# Nanobody variants against DsrE

Target, the sulfur reduction protein DsrE from Lactobacillales: MNTIFHIDDPRQWPTVRSNLQHMSDWLHHQKMSGQIILLINGEAVSQAVKNATIDLQAVIDQGVQVAVCHHSMTQRGITRPELQPGLTVVPSGVVELALRQHAGFAYIKP

Starting nanobody (VHH): QVQLQESGGGLVQAGGSLRLSCAASGFTFGPEAMGWYRQAPGKEREFVAAITSNGEPLYADSVKGRFTISRDNAKNTVYLQMNSLKPEDTAVYYCAALTLRGDVLSIYWGQGTQVTVSS

In silico complex, binder last:
């Protein structure tokens, strides 16, 4: 079961982290395989940088692929070297969300 | 005016191969992604494969390992190499270009090319 989570508002990070943990735990307990992707766009990209309070390495360690919207980064003057390690940069977050849903991913936004 | 021009469809026996092409024109900026969808008679149009502007491919589970999408940025052309074809791959294949202008996500469609896989 493949799922893409979406965050575009940094105030939603506690909810998104909780939902990612629940999905990861649920797949493990059900002995199910599936990709879990977190797509970060909008103002939420500000928390993808090295000095942010949100630890994306911990999220990646749960088995979540973390993707950041390049357009959102450019709008905010954020460059790839400033990002936390292990992140994927996608050209456009909304296009990535649309393609993943068309490919059969479930979409979850807090 | 945005145009998507498909080619490469046809009749092929099961186990065979086809290569589809789609040339895009009329975009002020290149599309964010290009891809292929297909529609069999009596069914809804379904996703097959897409490739983003940074070259990352995405495939439907039903075609993984058999189909390969690629693009030629110099020609604004996307290709779908279809190997190990099965009768259930029979459909009209549509090229799609996904664009984002401001906050508007748009999908542009080609006219479709028929792929028929006989047993």
């Amino acid at each position: 079961m493949n799922t893409i989570f979406h965050i575009d508002d940094p105030r939603q990070w506690p909810t998104v982290r909780s939902n990612l943990q629940h999905m990861s735990d649920w797949l493990h307990h059900q002995k199910m395989s599936g990709q879990i992707i977190l797509l970060i766009n909008g103002e939420a990209v500000s928390q993808a940088v090295k000095n942010a309070t949100i630890d994306l390495q911990a999220v990646i360690d749960q088995g979540v692929q973390v993707a950041v919207c390049h357009h959102s980064m450019t709008q905010r003057g954020i460059t790839r070297p400033e990002l936390q390690p292990g992140l994927t940069v996608v050209p456009s977050g909304v296009v990535e969300l649309a393609l993943r849903q068309h490919a059969g991913f479930a979409y979850i936004k807090p | 005016q945005v145009q998507l021009q498909e080619s490469g469809g046809g009749l092929v026996q099961a186990g065979g191969s086809l290569r589809l092409s789609c040339a895009a024109s009329g975009f002020t900026f290149g599309p964010e992604a290009m891809g292929w969808y297909r529609q069999a008679p009596g069914k809804e149009r379904e996703f097959v494969a897409a490739i983003t502007s940074n070259g990352e491919p995405l495939y439907a589970d039903s075609v993984k390992g058999r189909f390969t999408i690629s693009r030629d940025n110099a020609k604004n052309t996307v290709y779908l190499q279809m190997n190990s074809l099965k009768p259930e791959d029979t459909a009209v294949y549509y090229c799609a270009a996904l664009t984002l202008r401001g906050d508007v996500l748009s999908i542009y469609w080609g006219q479709g090319t028929q792929v028929t896989v006989s047993s």

The site centered on the target's helical stretch from Val94 to Ala103, with the preceding Val89 to Ser92 and the nearby His71. The binder met it with all three CDR loops and framework residues Tyr37 and Phe47. Numbering is sequential along each chain and follows no antibody scheme.

All structures and binding outcomes were computed from models, and none was measured. Each trial changed the working design, meaning the best binder so far, and was compared with it.

## CDR2 and CDR3 along the helix

Trial 1 made Leu58Trp in CDR2, where the leucine lay against target Leu99, Arg100 and Ala103. The change made for a much worse predicted binder. The variant could not be placed reliably on the target, perhaps because an indole was too bulky so close to the helix.

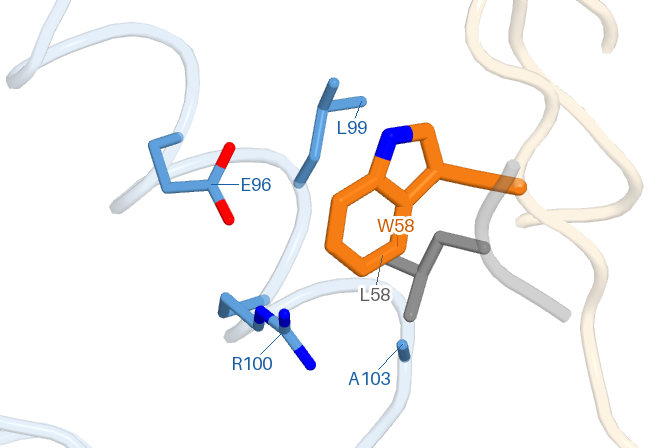
Leu58Trp near target Leu99, Arg100 and Ala103, with the old side chain gray, the new one orange and target residues blue. In every panel, a dashed line is a polar contact in that particular model; the text counts only contacts that most of the models share.

Trial 2 combined Leu98Ile, Leu100His and Leu105Glu in CDR3. Binder Leu98 had touched target Val95 and Leu99, binder Leu100 had met target Val94, and binder Leu105 had grazed target Val95 and Ala98. The computed verdict was strongly unfavorable. No dependable arrangement emerged. Polar groups probably suited this nonpolar patch poorly, though no single change could be blamed.

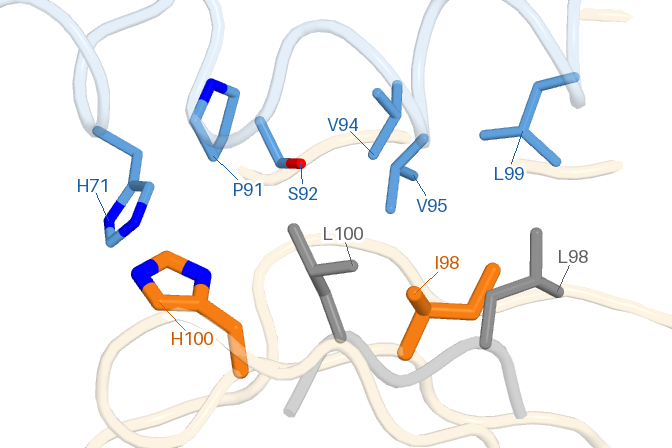
Leu100His and Leu98Ile near target Val94, Val95 and Leu99.

Trial 3 made Ala50Ile, Asn54Tyr and Leu100Asn, replacing residues that touched target Leu99, Pro91 and Val94, respectively. Together they pushed predicted binding sharply downward. The modeled interface was uncertain, leaving both crowding in CDR2 and lost hydrophobic contact in CDR3 as possible causes.

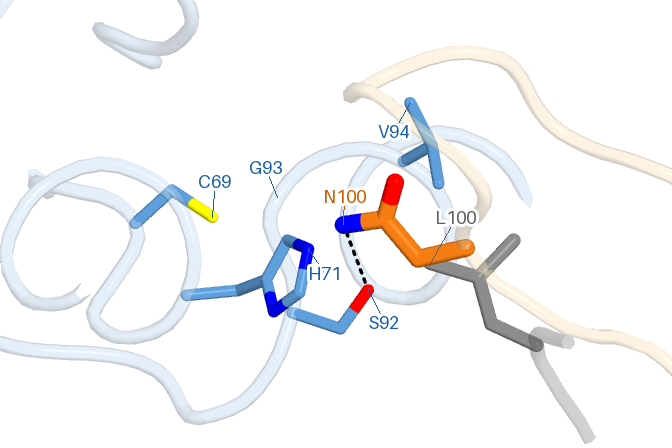
Leu100Asn near target His71, Ser92 and Val94.

Trial 4 tested Ala50Met alone, where the alanine's methyl group rested on target Leu99. Modeling suggested that it greatly loosened binding. No trustworthy complex was obtained, and the likely reading was that the space beside target Leu99 could not take a long side chain.

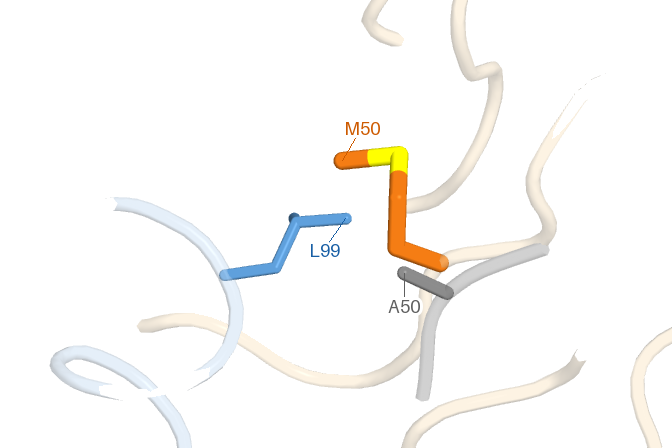
Ala50Met beside target Leu99.

## CDR2 between target Pro91 and Arg100

Trial 5 made Thr52Ile, at a threonine that only brushed target Glu96 and Leu99. The variant was predicted to associate less readily than the working design. Its contacts could not be assigned, but trading a hydroxyl for hydrocarbon may have been unwelcome beside the target's carboxylate.

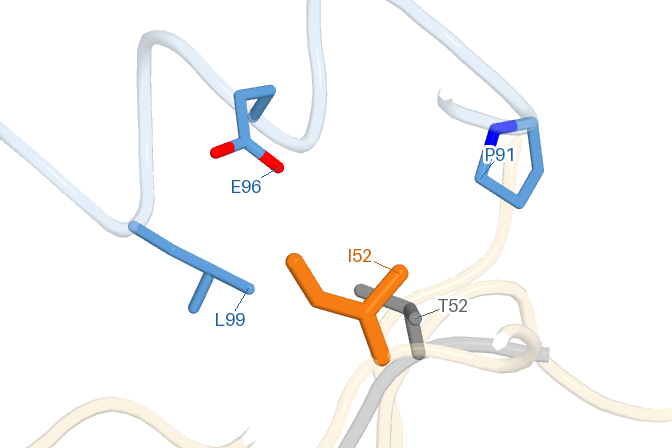
Thr52Ile near target Pro91, Glu96 and Leu99.

Trial 6 combined Glu32Leu in CDR1 with Thr52Lys and Asn54Leu. The glutamate had touched target Val95, the threonine had skimmed target Glu96 and Leu99, and the asparagine had met target Pro91. The set made for a far poorer binder in the prediction. With no reliable geometry, contacts could not explain the loss or divide it among the changes.

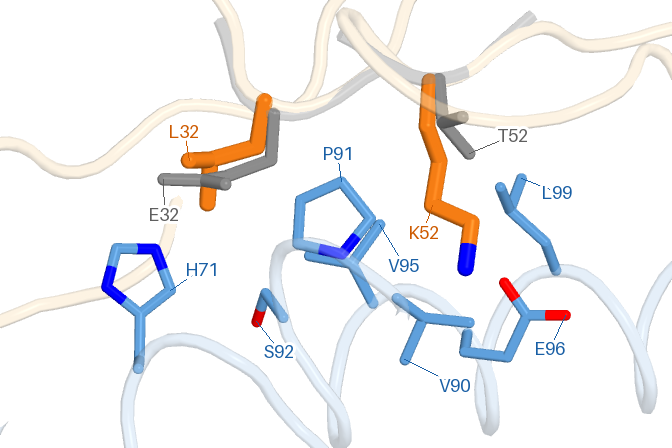
Glu32Leu and Thr52Lys, overlaid on the earlier design's pose, near target His71, Val95 and Glu96.

Trial 7 made Leu58Ile, at the leucine contacting target Leu99, Arg100 and Ala103. The predicted verdict was favorable, and the variant became the working design. Isoleucine kept the contacts with target Leu99 and Arg100 but not Ala103. Binder Asn54 gained a hydrogen bond to the backbone of target Val89, and binder Glu56 formed a salt bridge with target Arg100 while nearing the like-charged target Glu96. The β-branched side chain may have seated CDR2 differently.

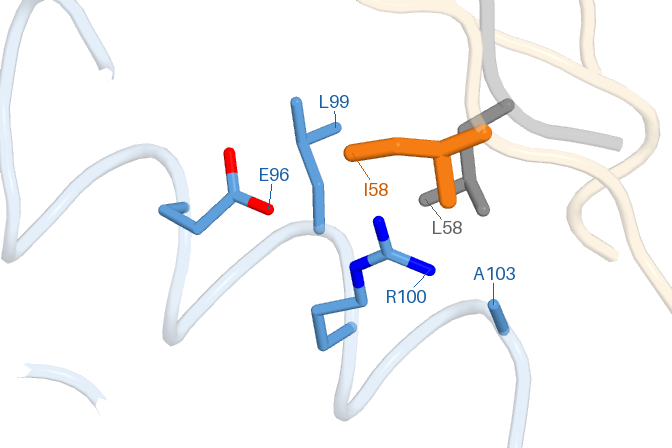
Leu58Ile near target Leu99, Arg100 and Ala103.

Trial 8 made Thr52Arg, where the threonine now rested on target Pro91. This pushed predicted binding upward, and the change was carried forward. Arginine kept that contact and formed a salt bridge with target Glu96. The pairing apparently outweighed its closeness to the positive target Arg100, along with the loss of the interactions that binder Asn54 and Glu56 had just gained.

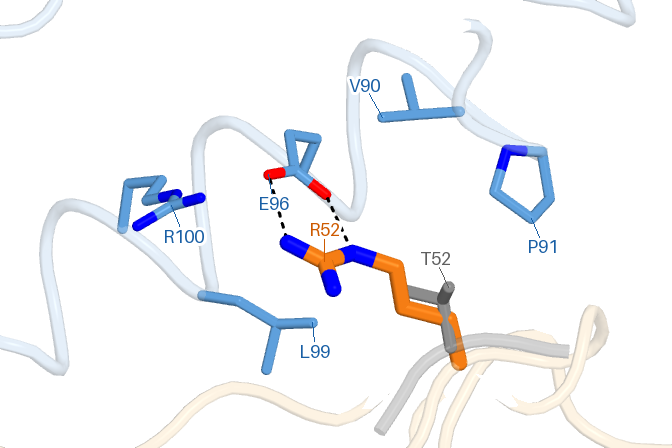
Thr52Arg near target Pro91, Glu96 and Arg100.

## The edges at target Pro91 and His102

Trial 9 combined Asn54Val, Ile58Tyr and Ile107Gly. Binder Asn54 had touched target Pro91, binder Ile58 had met target Leu99 and Arg100, and binder Ile107 had just reached target His102. The models suggested much looser binding. They gave no convincing placement. A ring at binder position 58 may have crowded the helix, as suspected for tryptophan, but it was not tested separately.

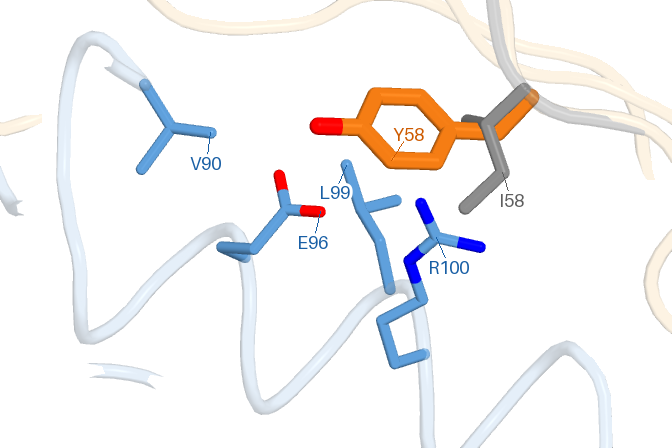
Ile58Tyr, overlaid on the earlier design's pose, near target Leu99 and Arg100.

Trial 10 made Ser53Ile, at a CDR2 serine in marginal contact with target Pro91. The variant was predicted to associate about as readily as the working design, which kept its serine. Isoleucine lay more fully against the proline, but the extra nonpolar contact seemed to bring no net benefit.

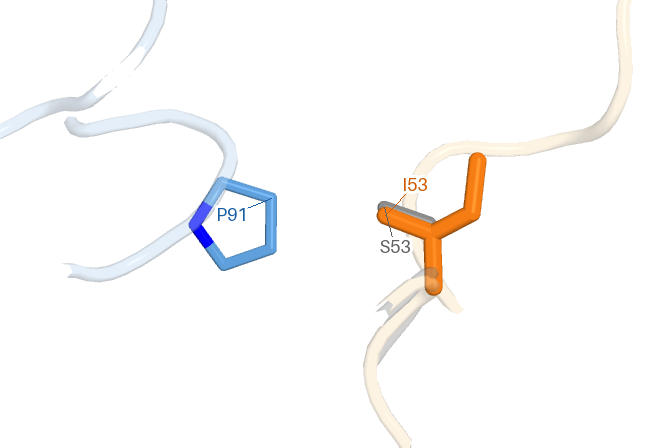
Ser53Ile beside target Pro91.

Trial 11 made Ile107Leu in CDR3, where the isoleucine grazed target His102. The change made for a much worse predicted binder. Leucine held no consistent contact with the target. Losing so faint a contact did not explain so large a drop, and an effect on the shape of CDR3 was one possibility.

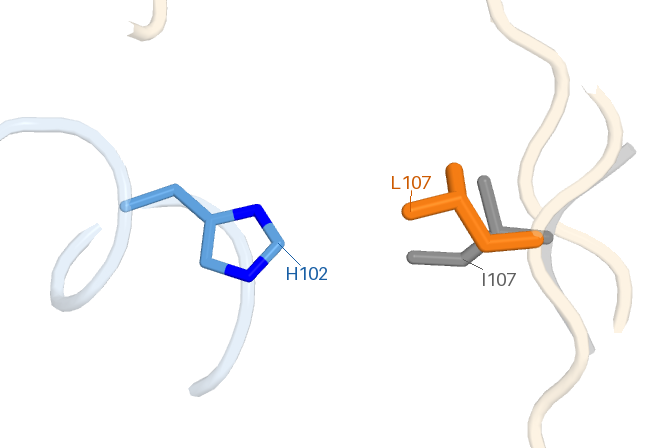
Ile107Leu beside target His102.

## CDR2 facing target Val89 to Arg100

Trial 12 combined Arg52Tyr, Asn54Asp and Ile58Leu. The arginine had paired with target Glu96 and, like the asparagine, touched target Pro91, while the isoleucine had met target Leu99 and Arg100. The computed verdict was unfavorable. Tyrosine lay against target Val95, Glu96 and Leu99, with a hydrogen bond to the glutamate, and the other two positions kept their partners. The lost salt bridge was a plausible cause, though not an isolated one.

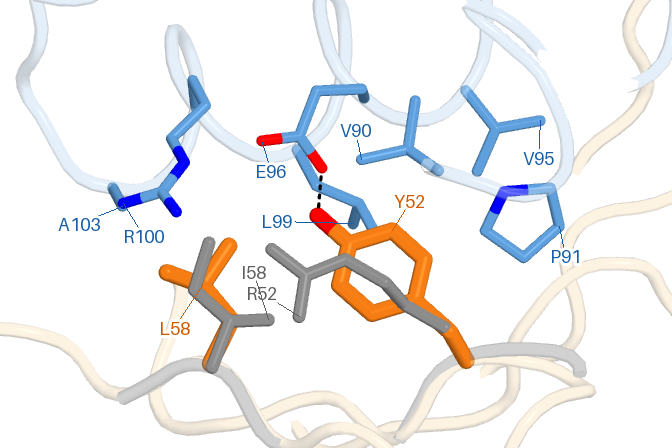
Arg52Tyr and Ile58Leu near target Val95, Glu96, Leu99 and Arg100.

Trial 13 made Ile58Lys, at the isoleucine resting on target Leu99 and Arg100. It drove predicted binding steeply downward. The binder's position was left uncertain. Another positive charge near target Arg100 probably brought repulsion while giving up a compact hydrophobic contact.

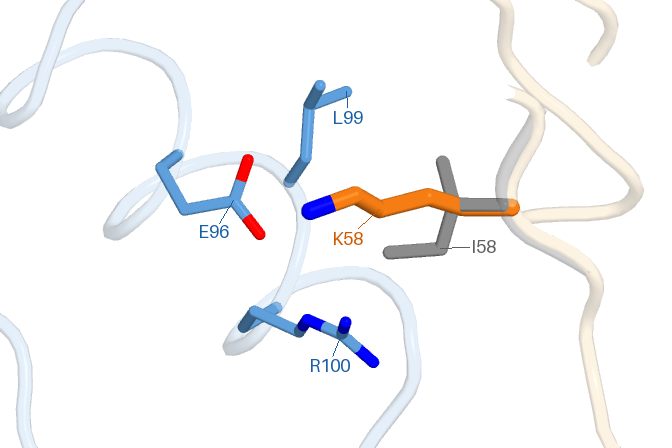
Ile58Lys, overlaid on the earlier design's pose, near target Glu96, Leu99 and Arg100.

Trial 14 tried Ile58Glu at the same contact with target Leu99 and Arg100. The modeled complex suggested looser binding. Glutamate formed a salt bridge with target Arg100 but no longer touched target Leu99, implying that covering the leucine was worth more here than pairing with the charge.

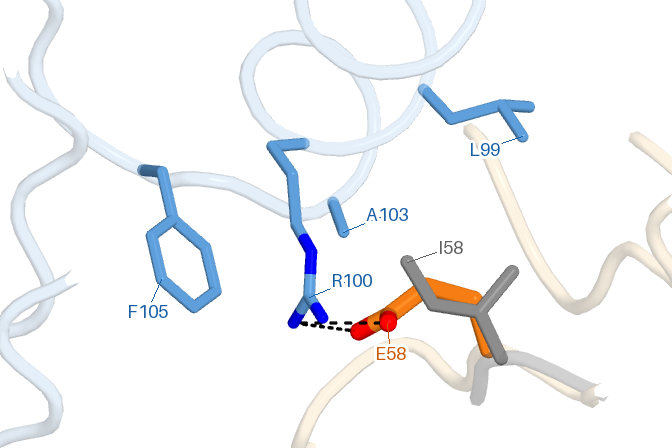
Ile58Glu near target Leu99, Arg100 and Ala103.

Trial 15 made Asn54Ile, where the asparagine sat against target Pro91. The variant was expected to associate less readily than the working design. Isoleucine reached target Val89, Val90 and Pro91, and binder Arg52 gained contact with target Leu99. These broader contacts did not account for the decline, which may have reflected a loop conformation better suited to asparagine.

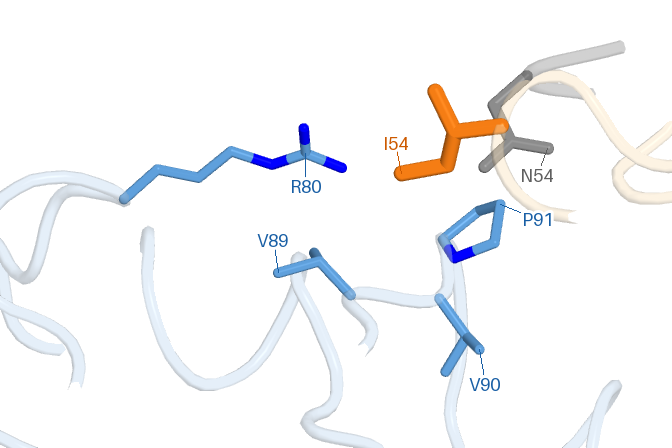
Asn54Ile near target Val89, Val90 and Pro91.

Trial 16 combined Arg52Tyr, Ser53Thr and Leu105Trp. The arginine had engaged target Pro91 and Glu96, the serine had skimmed target Pro91, and the leucine had brushed target Val95 and Ala98. Together they made for a far weaker predicted binder. No reliable structure resulted. Either the missing positive charge or the added bulk in CDR3 could have contributed.

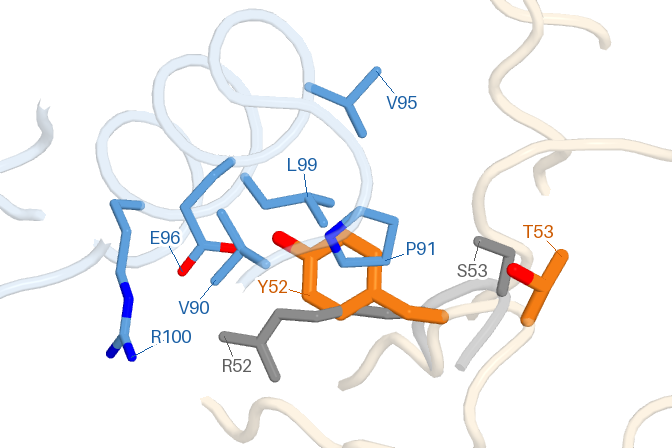
Arg52Tyr and Ser53Thr, overlaid on the earlier design's pose, near target Pro91 and Glu96.

Trial 17 made Ser53Asp, at the serine lightly touching target Pro91. The predicted verdict was strongly unfavorable. The complex was too uncertain to read. Since isoleucine had been tolerated here, the negative charge was a likelier problem than size.

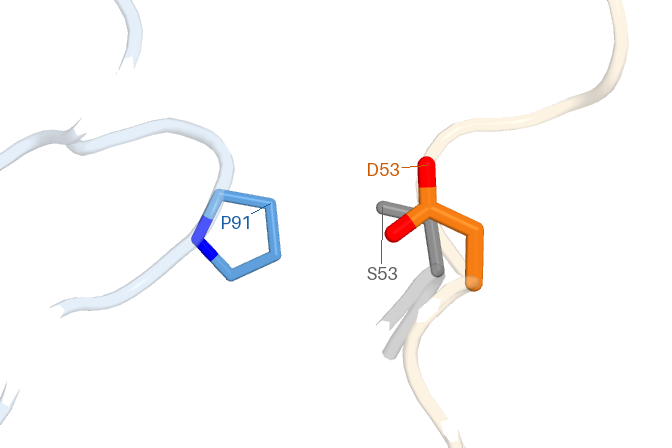
Ser53Asp, overlaid on the earlier design's pose, beside target Pro91.

## The helix face around target Val95 and Leu99

Trial 18 combined Ile58Leu, Leu98Phe and Leu105Ile. Binder Ile58 had touched target Leu99 and Arg100, binder Leu98 had met target Val95 and Leu99, and binder Leu105 had grazed target Val95 and Ala98. The set pushed predicted binding upward, and all three changes entered the working design.

Binder Leu58 kept the same partners, Phe98 extended its contacts to target His102, and binder Ile105 settled against target Val94 and Val95. Binder Glu32 also gained a hydrogen bond to target His71 and contact with target Ser92. Fuller coverage of the helix by CDR3 was a likely reason, although no change was isolated.

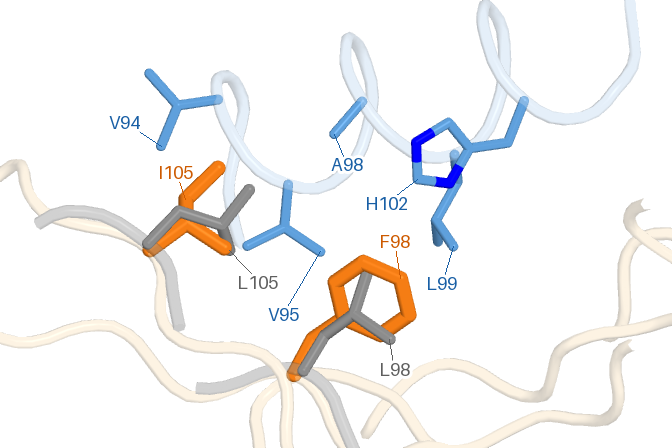
Leu98Phe and Leu105Ile near target Val94, Val95, Leu99 and His102.

Trial 19 combined Ala33Phe, Leu58Asp and Phe98Tyr. The CDR1 alanine had just reached target Val95 and Leu99, the leucine had met target Leu99 and Arg100, and the phenylalanine had covered target Val95, Leu99 and His102. Modeling suggested greatly loosened binding. No credible arrangement was found, possibly because the set put both bulk and polar groups around target Leu99.

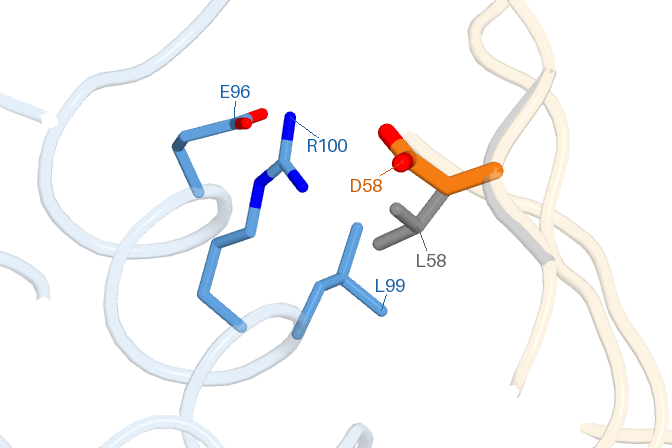
Leu58Asp, overlaid on the earlier design's pose, near target Glu96, Leu99 and Arg100.

## The whole interface

The best design was that of trial 18, with a confidently modeled interface and far better predicted binding than the start. It differed from the start by Thr52Arg, Leu98Phe and Leu105Ile, since position 58 had returned to leucine.

Final nanobody: QVQLQESGGGLVQAGGSLRLSCAASGFTFGPEAMGWYRQAPGKEREFVAAIRSNGEPLYADSVKGRFTISRDNAKNTVYLQMNSLKPEDTAVYYCAAFTLRGDVISIYWGQGTQVTVSS

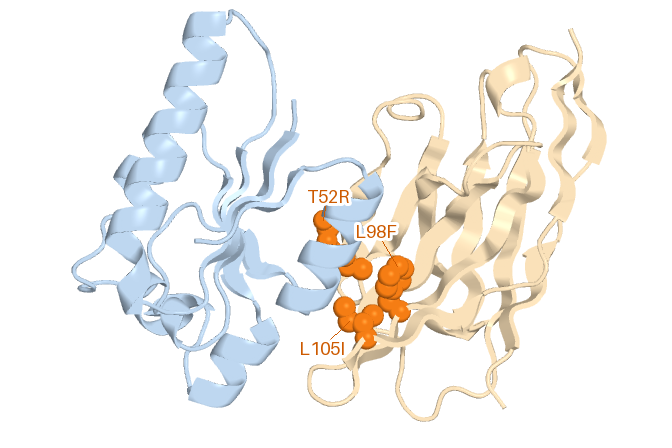
The final complex, with the target pale blue, the binder pale orange and the side chains from Thr52Arg, Leu98Phe and Leu105Ile as orange spheres.

The predictions favored a close hydrophobic fit over target Val94, Val95 and Leu99. On the binder, this meant a small Ala50, an aromatic Phe98 and aliphatic side chains at 58, 100 and 105. Isoleucine beat leucine at 58 in the only direct comparison, although the best design carried leucine. Binder Tyr37 hydrogen-bonded to target His102, and binder Phe47 covered target His102 and Ala103, but neither was varied.

Around that core, the predictions favored binder Arg52 opposite target Glu96, and the best design retained Asn54 beside target Pro91 and Glu32 beside target His71. Binder Ile107 appeared worth keeping despite its faint contact. The changes to avoid in the binder were a long side chain at 50, a large ring or either charge at 58, aspartate at 53 and isoleucine at 52 or 54. Polar replacements in CDR3 also fared poorly, though they were tried only in combinations. Added contact with target Val89 to Pro91 was not enough by itself to improve predicted binding.